The target was a SHOCT domain-containing protein from the TACK group.

Target sequence: MPYKIYFYLSQDELSNKLLKILDELIKDVRNKSKISSRDIWPASAVTNVKIFLSSVLGGREELECEIWTTLREHEEGMKRRFGLTSLPAVRIGEKIFTGLSTLEIASDLHSLLTSTANITGEQILYHLAATAQRIVEKDLKKEVEVKEISESNILKASINERVAKLDKLLKEGKIDEETYKKMKRLYEELLGKSP

Starting nanobody, numbered sequentially along the chain: QVQLVESGGGLVQAGGSLRLSCAASGRTSSLELMGWFRQAPGKERESVAAINLGDGDTHYADSVKGRFTISRDNSKNTVYLQMNSLKPEDTAVYYCAASKTAILVPYGWYDYWGQGTQVTVSS

A model of the two together, with the target as the first chain:
């Protein structure tokens, strides 16, 4: 089952900046992904970006990105429907991030997909959750309640599982040594950045 | 910095056909998405069809699927809406719109708009 990240946008200035980042991301990955979209009158257009983390794991899609956009006059309906306190917002598992962290999350996702080959959805979500937590703690000394980052701990356990699967794939001849070394280095880097 | 000019509207009998054209001029190289919207008197503007200029992928409102076809010329400066099997409920002002974003978005997010062309379908 693919990992999912959800972006929720309205027509405010921050949402416009978020859209620009997501648009550049999609332009850079669109020949490697499937995009489906529809209008949902009166609420929003829905787009899905599925990103293949493919050459290490045999072409299996592991990350799905959903983008929900709404007109300003319908944003209260969107917030109610998805349990959001403000827009724009990003949902990763049970965690919801708002404000400037949404831009950082989208920028980091873009960077990971364009600069790192064969990264998994678990690694992406782990990195993005850690980034968002750091930004919230740094930029907002006000007691903005940051939901527990239990998602990061779950992602770390999943990364360890993926390292074990990577070893198996090499032994079975399903990936070459060059791909194995690249992915192992990446996983080790992500685990080292957690603790 | 981009201008959109629609043409091809008019009066047509139910069951008939029309072809709308939208010519884009100016700094068109930044355009990623073009589409058609319509607005009937007393109703909200609604999406009709859109085409991604990068890969040619198309999208249609349910109410027009199978009857309308969006397409573009080789230069990607002109977009067409072929409207077949027209019904009185298709009567509206049709607007061409264009966006610098590749992501399908609600009508209020489009960067550029034409002035609109009237389509009237008589019974």
């Amino acid at each position: 089952m693919p990992y999912k990240i959800y972006f929720y946008l309205s027509q405010d200035e921050l949402s416009n900046k978020l859209l620009k980042i997501l648009d550049e991301l999609i332009k850079d990955v669109r020949n490697k992904s499937k995009i489906s979209s529809r209008d949902i009158w009166p609420a929003s257009a829905v787009t899905n970006v599925k990103i293949f983390l493919s050459s290490v794991l045999g072409g299996r899609e592991e990350l799905e990105c959903e983008i929900w956009t709404t007109l300003r006059e319908h944003e209260e309906g969107m917030k109610r429907r998805f349990g959001l306190t403000s827009l724009p917002a990003v949902r990763i598992g049970e965690k919801i991030f708002t404000g400037l962290s949404t831009l950082e999350i989208a920028s980091d996702l873009h960077s990971l997909l364009t600069s790192t080959a064969n990264i998994t959805g678990e690694q992406i979500l782990y990195h993005l959750a850690a980034t968002a937590q750091r930004i919230v703690e740094k930029d907002l000394k006000k007691e903005v309640e940051v939901k527990e980052i239990s998602e990061s701990n779950i992602l770390k356990a999943s990364i360890n599982e993926r390292v074990a699967k990577l070893d198996k794939l090499l032994k079975e001849g399903k990936i070459d040594e060059e791909t194995y070394k690249k992915m192992k280095r990446l996983y080790e880097e992500l685990l080292g950045k957690s603790p | 910095q981009v201008q959109l000019v629609e043409s091809g509207g008019g009066l047509v009998q139910a069951g008939g056909s029309l072809r709308l054209s939208c010519a884009a001029s100016g700094r068109t190289s930044s355009l990623e998405l073009m589409g058609w919207f319509r607005q009937a008197p007393g109703k909200e503007r609604e999406s009709v069809a859109a085409i991604n200029l990068g890969d040619g992928d198309t999208h249609y409102a349910d109410s027009v699927k199978g009857r309308f076809t969006i397409s573009r010329d080789n230069s990607k400066n002109t977009v067409y809406l072929q409207m077949n099997s027209l019904k009185p409920e298709d009567t509206a002002v049709y607007y061409c719109a264009a966006s610098k974003t590749a992501i399908l978005v609600p009508y209020g997010w489009y960067d550029y708009w034409g002035q609109g062309t009237q389509v009237t379908v008589s019974s």

All structures and binding changes described here came from a predictive model, not from measurements.

The first variant, A102L/P106G in the nanobody's CDR3, lowered predicted affinity relative to the starting design, the initial reference. Leucine kept the alanine's contacts with target D23 and K27 and reached I26 and R30 as well. However, P106 had rested against target A45, T69, T70 and L71, whereas glycine only grazed T47. Losing the proline's surface and rigidity probably outweighed any gain.

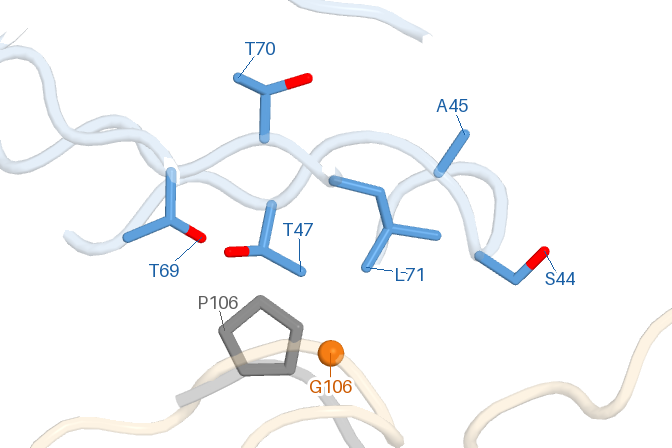
P106G beside target A45, T47 and T69 to L71, with the old side chain gray, the new one orange and target residues blue. Throughout, dashed lines are the polar contacts of just the one model drawn; only those that persist from model to model count as bonds in the text.

Predicted affinity also fell with N52P/L104V/P106I. In CDR2, proline lost the asparagine's faint contact with target R30. V104 kept target S37, lost R38 and formed a backbone hydrogen bond to T47. I106 retained target T70 and L71 but traded A45 and T69 for A43 and S44, suggesting that a branched chain sat differently from the compact ring.

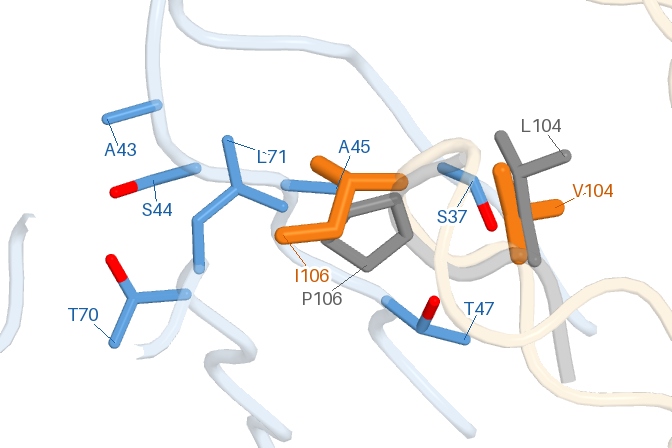
P106I and L104V with target S37, A43 to A45, T47, T70 and L71.

E32Y/A102D reduced predicted affinity. E32, in CDR1, had formed salt bridges with K27 and R30 on a target helix; tyrosine merely leaned on K27. Both D102 and the nanobody's unchanged D55 now paired with target R30, but these new charge pairs apparently did not make up for what was lost.

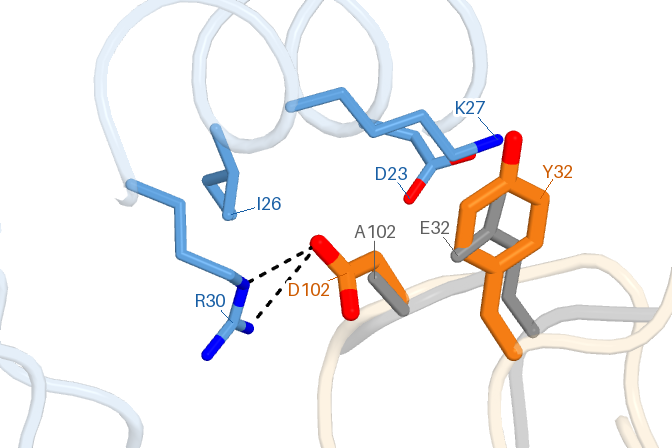
A102D and E32Y near target D23, K27 and R30.

With E32K/G108Y, predicted affinity fell sharply. The model could not place the nanobody reliably, so the new contacts were unknown. Lysine plausibly repelled target K27 and R30, while tyrosine may have crowded the spot where the G108 backbone had hydrogen-bonded to target Q11.

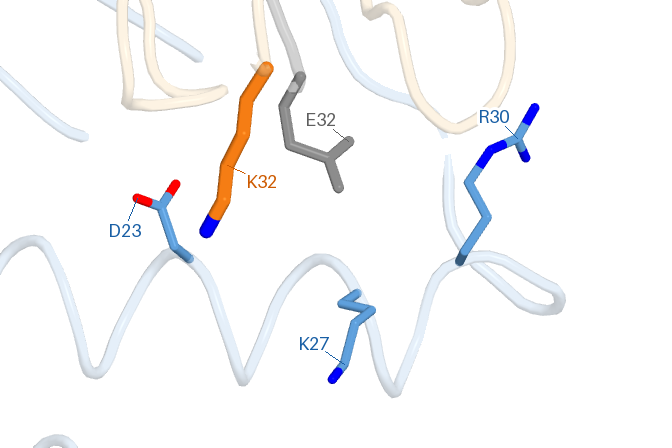
E32K with target D23, K27 and R30.

I103H/Y107R/W109L brought a large drop in predicted affinity, again without a dependable binding arrangement. I103 had lain against target L22, D23 and I26, Y107 against L71, and W109 across L9, S10, Q11, L19 and T69. Making two of these positions more polar and shrinking the third probably removed much of the hydrophobic contact.

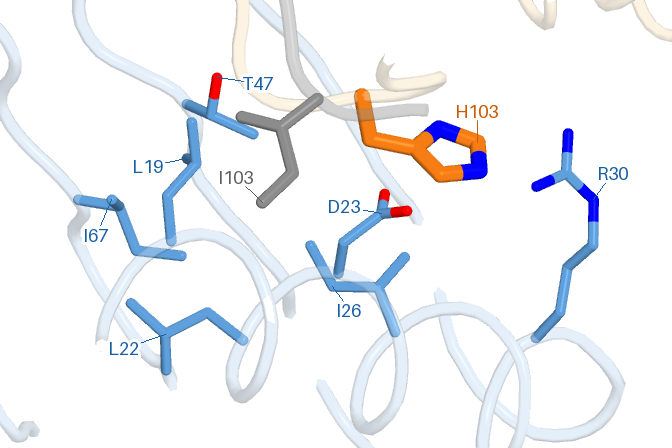
I103H among target L19, L22, D23 and I26.

For K100E/I103W, predicted affinity plunged and the pose was uncertain. K100 had bonded to target K27 through its backbone, which glutamate could in principle also do, although it brought a negative charge near target D23. Tryptophan may have been too bulky for the isoleucine's place against the helix.

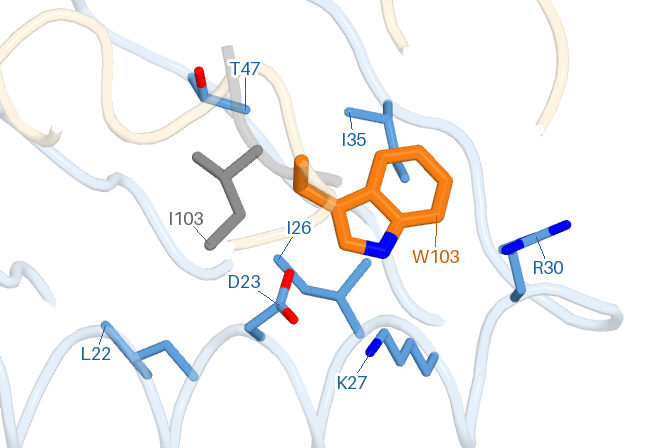
I103W with target L22, D23, I26 and K27.

N52D/Y107G/G108E led to a fall in predicted affinity. D52 gained a salt bridge with target R30, but neither G107 nor E108 held a lasting contact. Losing the ring against target L71 and the backbone bond to Q11 likely cost more than the charge pair supplied.

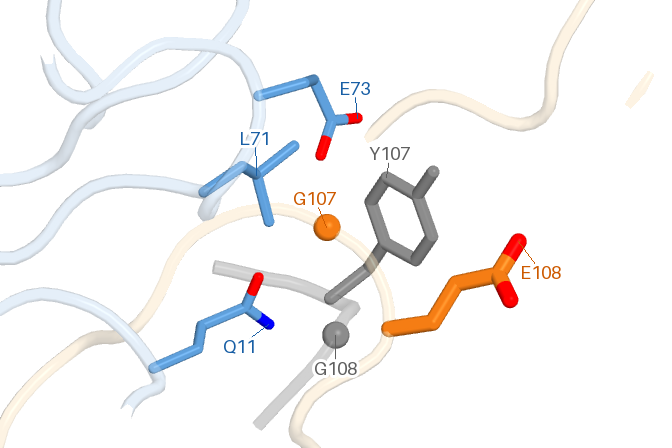
Y107G and G108E near target Q11, L71 and E73.

The single swap I103V lowered predicted affinity. One carbon shorter, valine touched target L19 and I67 instead of L22, D23 and I26. Hydrophobic character alone was therefore not enough, and the isoleucine's length and shape seemed to matter.

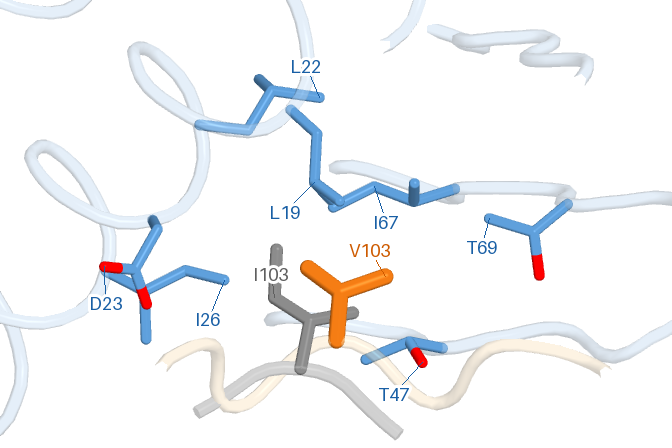
I103V among target L19, L22, D23, I26 and I67.

Predicted affinity fell steeply for I103R/V105L, and no trustworthy pose emerged. Arginine put a long, charged chain at a largely hydrophobic site, a likely mismatch. Leucine also added bulk where V105 had met target L19, so the loss could not be assigned to one swap.

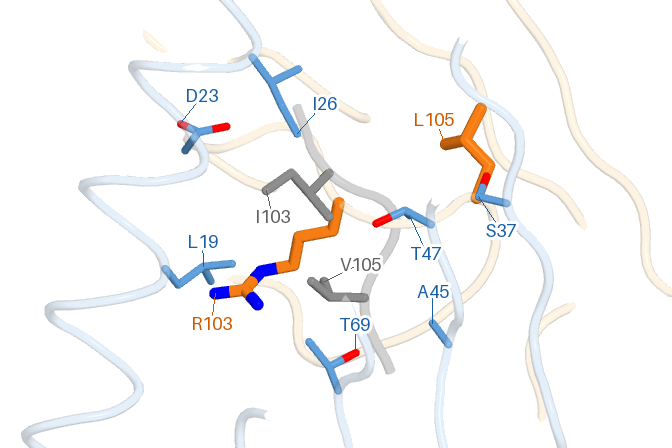
I103R and V105L, laid onto the reference's pose, near target L19, D23, I26 and T47.

T101S/A102S raised predicted affinity and became the reference. S101 only brushed target L19 and D23, where threonine had rested on D23. S102 kept the backbone hydrogen bond to target D23, added a side-chain bond to it and made another backbone bond to R30. A small hydroxyl donor suits a carboxylate, which may explain the gain, though the swaps were not tested separately. Meanwhile, the nanobody's D55 took over from E32 in pairing with target R30.

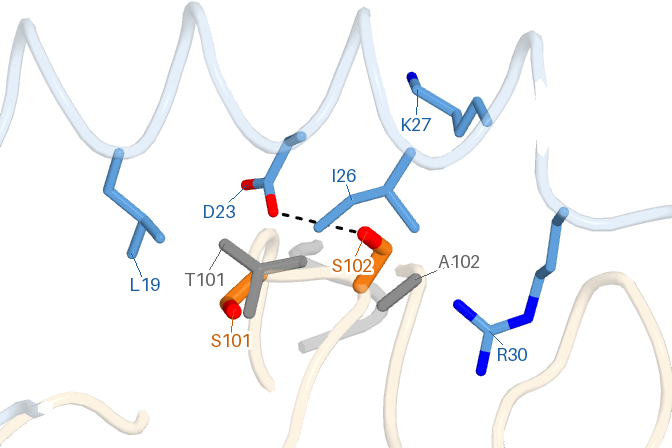
A102S and T101S beside target L19, D23, K27 and R30.

D55S, in CDR2, left predicted affinity essentially unchanged and was not kept. Serine still touched target R30 but could not form the aspartate's salt bridge. That charge pair seemed to contribute little, as is common where water competes for both partners.

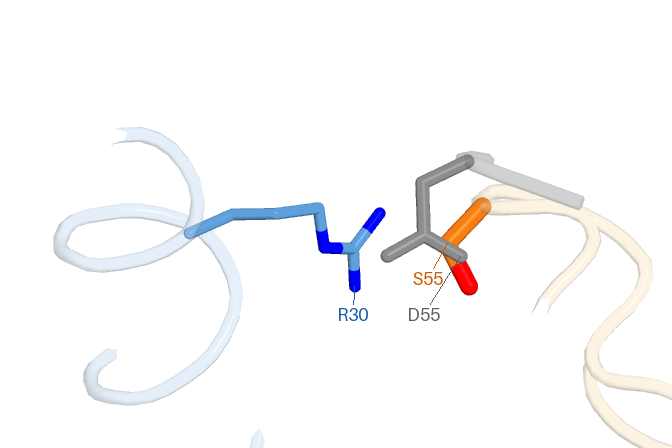
D55S beside target R30.

S102G/G108P cut predicted affinity sharply. G102 retained only the backbone bond to target D23, losing the hydroxyl's bond and the link to R30. P108 touched target L71, but the backbone bond to Q11 disappeared. Proline has no amide hydrogen and restricts the backbone, so it may have disturbed this part of the loop.

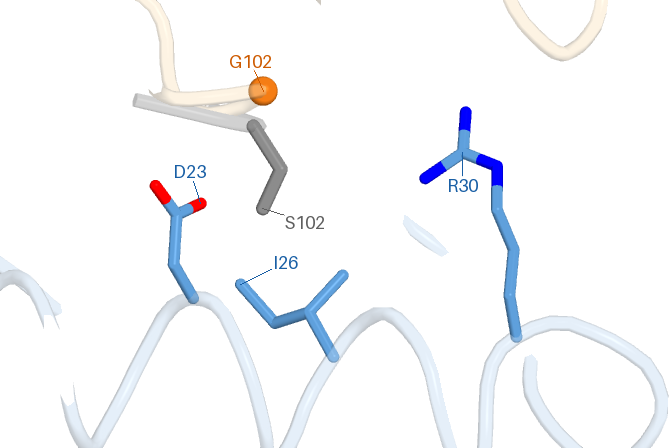
S102G with target D23, I26 and R30.

A large fall in predicted affinity followed P106L/Y107A. In the reference, P106 touched target A45 to T47 and T69 to L71. Leucine shifted toward A43 and S44, giving up V46, T47 and T69. A107 lost both the tyrosine's contact with target L71 and its backbone bond to S44. Together, the two rings had probably seated the loop.

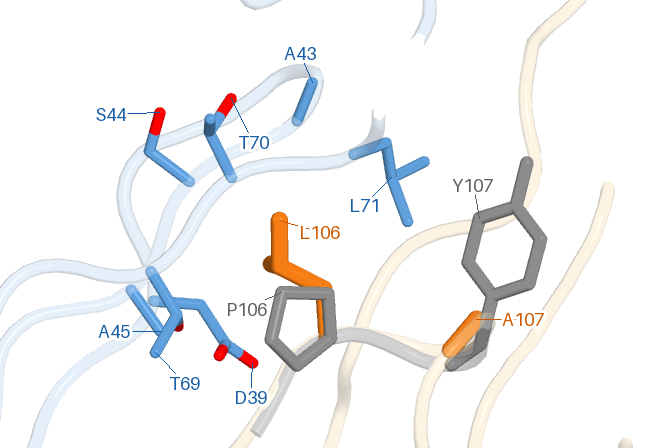
P106L and Y107A near target A43 to A45 and T69 to L71.

W109Q alone made predicted affinity drop steeply. Tryptophan had covered a broad target patch including L9, L19 and T69, and had hydrogen-bonded to the T70 backbone. Glutamine bonded to the target S10 backbone and touched only Q11 besides, while neighboring G108 lost its bond to Q11. A flexible polar chain apparently could not replace the large ring.

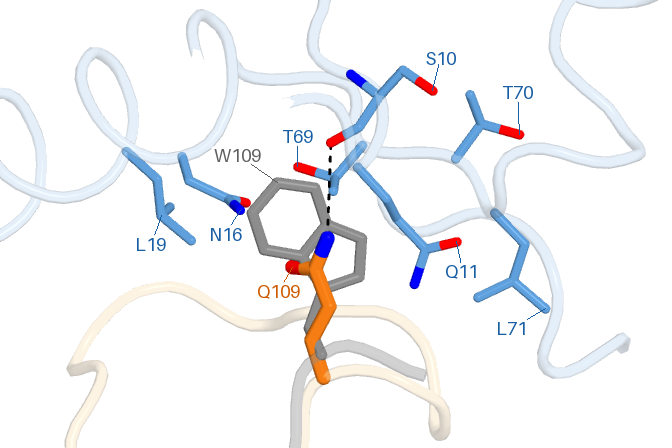
W109Q with target S10, Q11, L19, T69 and T70.

With W109Y, predicted affinity rose, giving a new reference. Tyrosine hydrogen-bonded to the backbones of both target S10 and T70, kept Q11, L19 and T69, and reached L71, though it no longer touched L9. It seemed to unite the packing of an aromatic ring with a well-placed hydroxyl. The nanobody's S101 also gained a hydrogen bond to target D23.

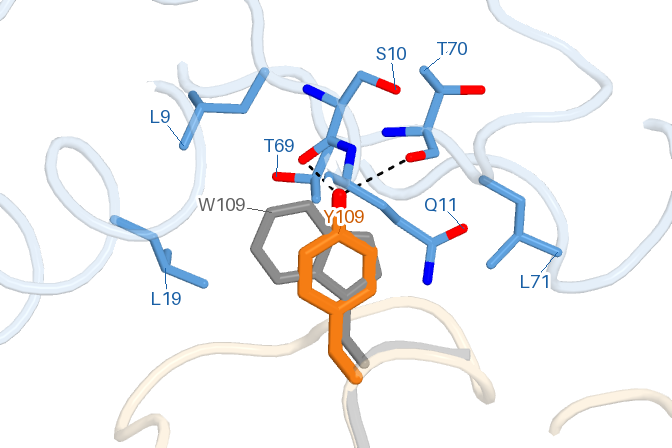
W109Y among target S10, Q11, L19 and T69 to L71.

D55F/K100Q/S101V increased predicted affinity and was carried forward. F55 exchanged the salt bridge for packing against target K27 and R30, whose long chains and positive charges can suit an aromatic face. Q100, like lysine, only skimmed target D23. V101 gave up the serine's bond to D23 and settled against target L19. Added nonpolar contact may have driven the rise, but no swap was isolated.

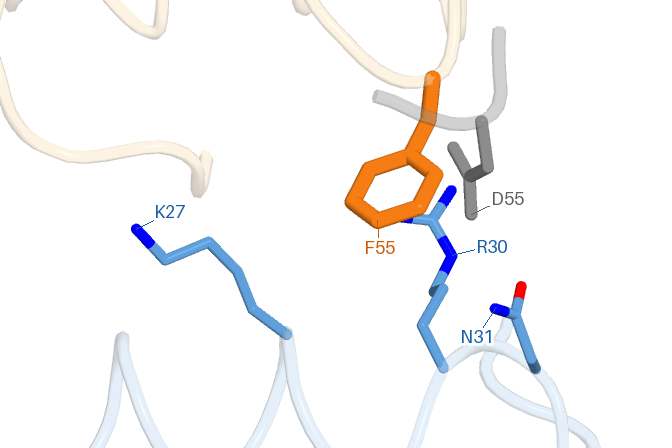
D55F with target K27, R30 and N31.

The best design combined D55F/K100Q/S101V with the earlier A102S and W109Y, so position 101 had passed from threonine through serine to valine. Its predicted affinity was far above the start's, and its interface was modelled with confidence.

Final sequence: QVQLVESGGGLVQAGGSLRLSCAASGRTSSLELMGWFRQAPGKERESVAAINLGFGDTHYADSVKGRFTISRDNSKNTVYLQMNSLKPEDTAVYYCAASQVSILVPYGYYDYWGQGTQVTVSS

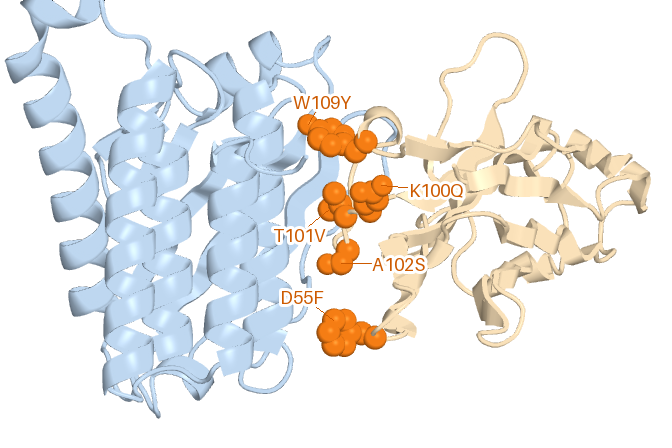
The whole final complex, with the target pale blue, the nanobody pale orange and side chains differing from the start as orange spheres.

Overall, the predictions favored an interface carried mainly by CDR3. The clearest preferences, from single swaps, were for tyrosine at nanobody position 109, joining the target S10 and T70 backbones while covering L19 and T69, and for isoleucine over valine at 103. Combined swaps supported serine at 102 facing target D23, valine at 101 against L19, and P106, Y107 and G108 along the target surface formed by A45, T69, L71 and Q11. Around target K27 and R30, the favored design used the acidic E32 and D57 and the aromatic F55.

The predictions argued against losing the ring at 109 and, less directly, against bulky or charged residues at 103, a positive charge at 32, and replacements at 106 to 108. Extra salt bridges to target R30 did not compensate for contacts lost elsewhere.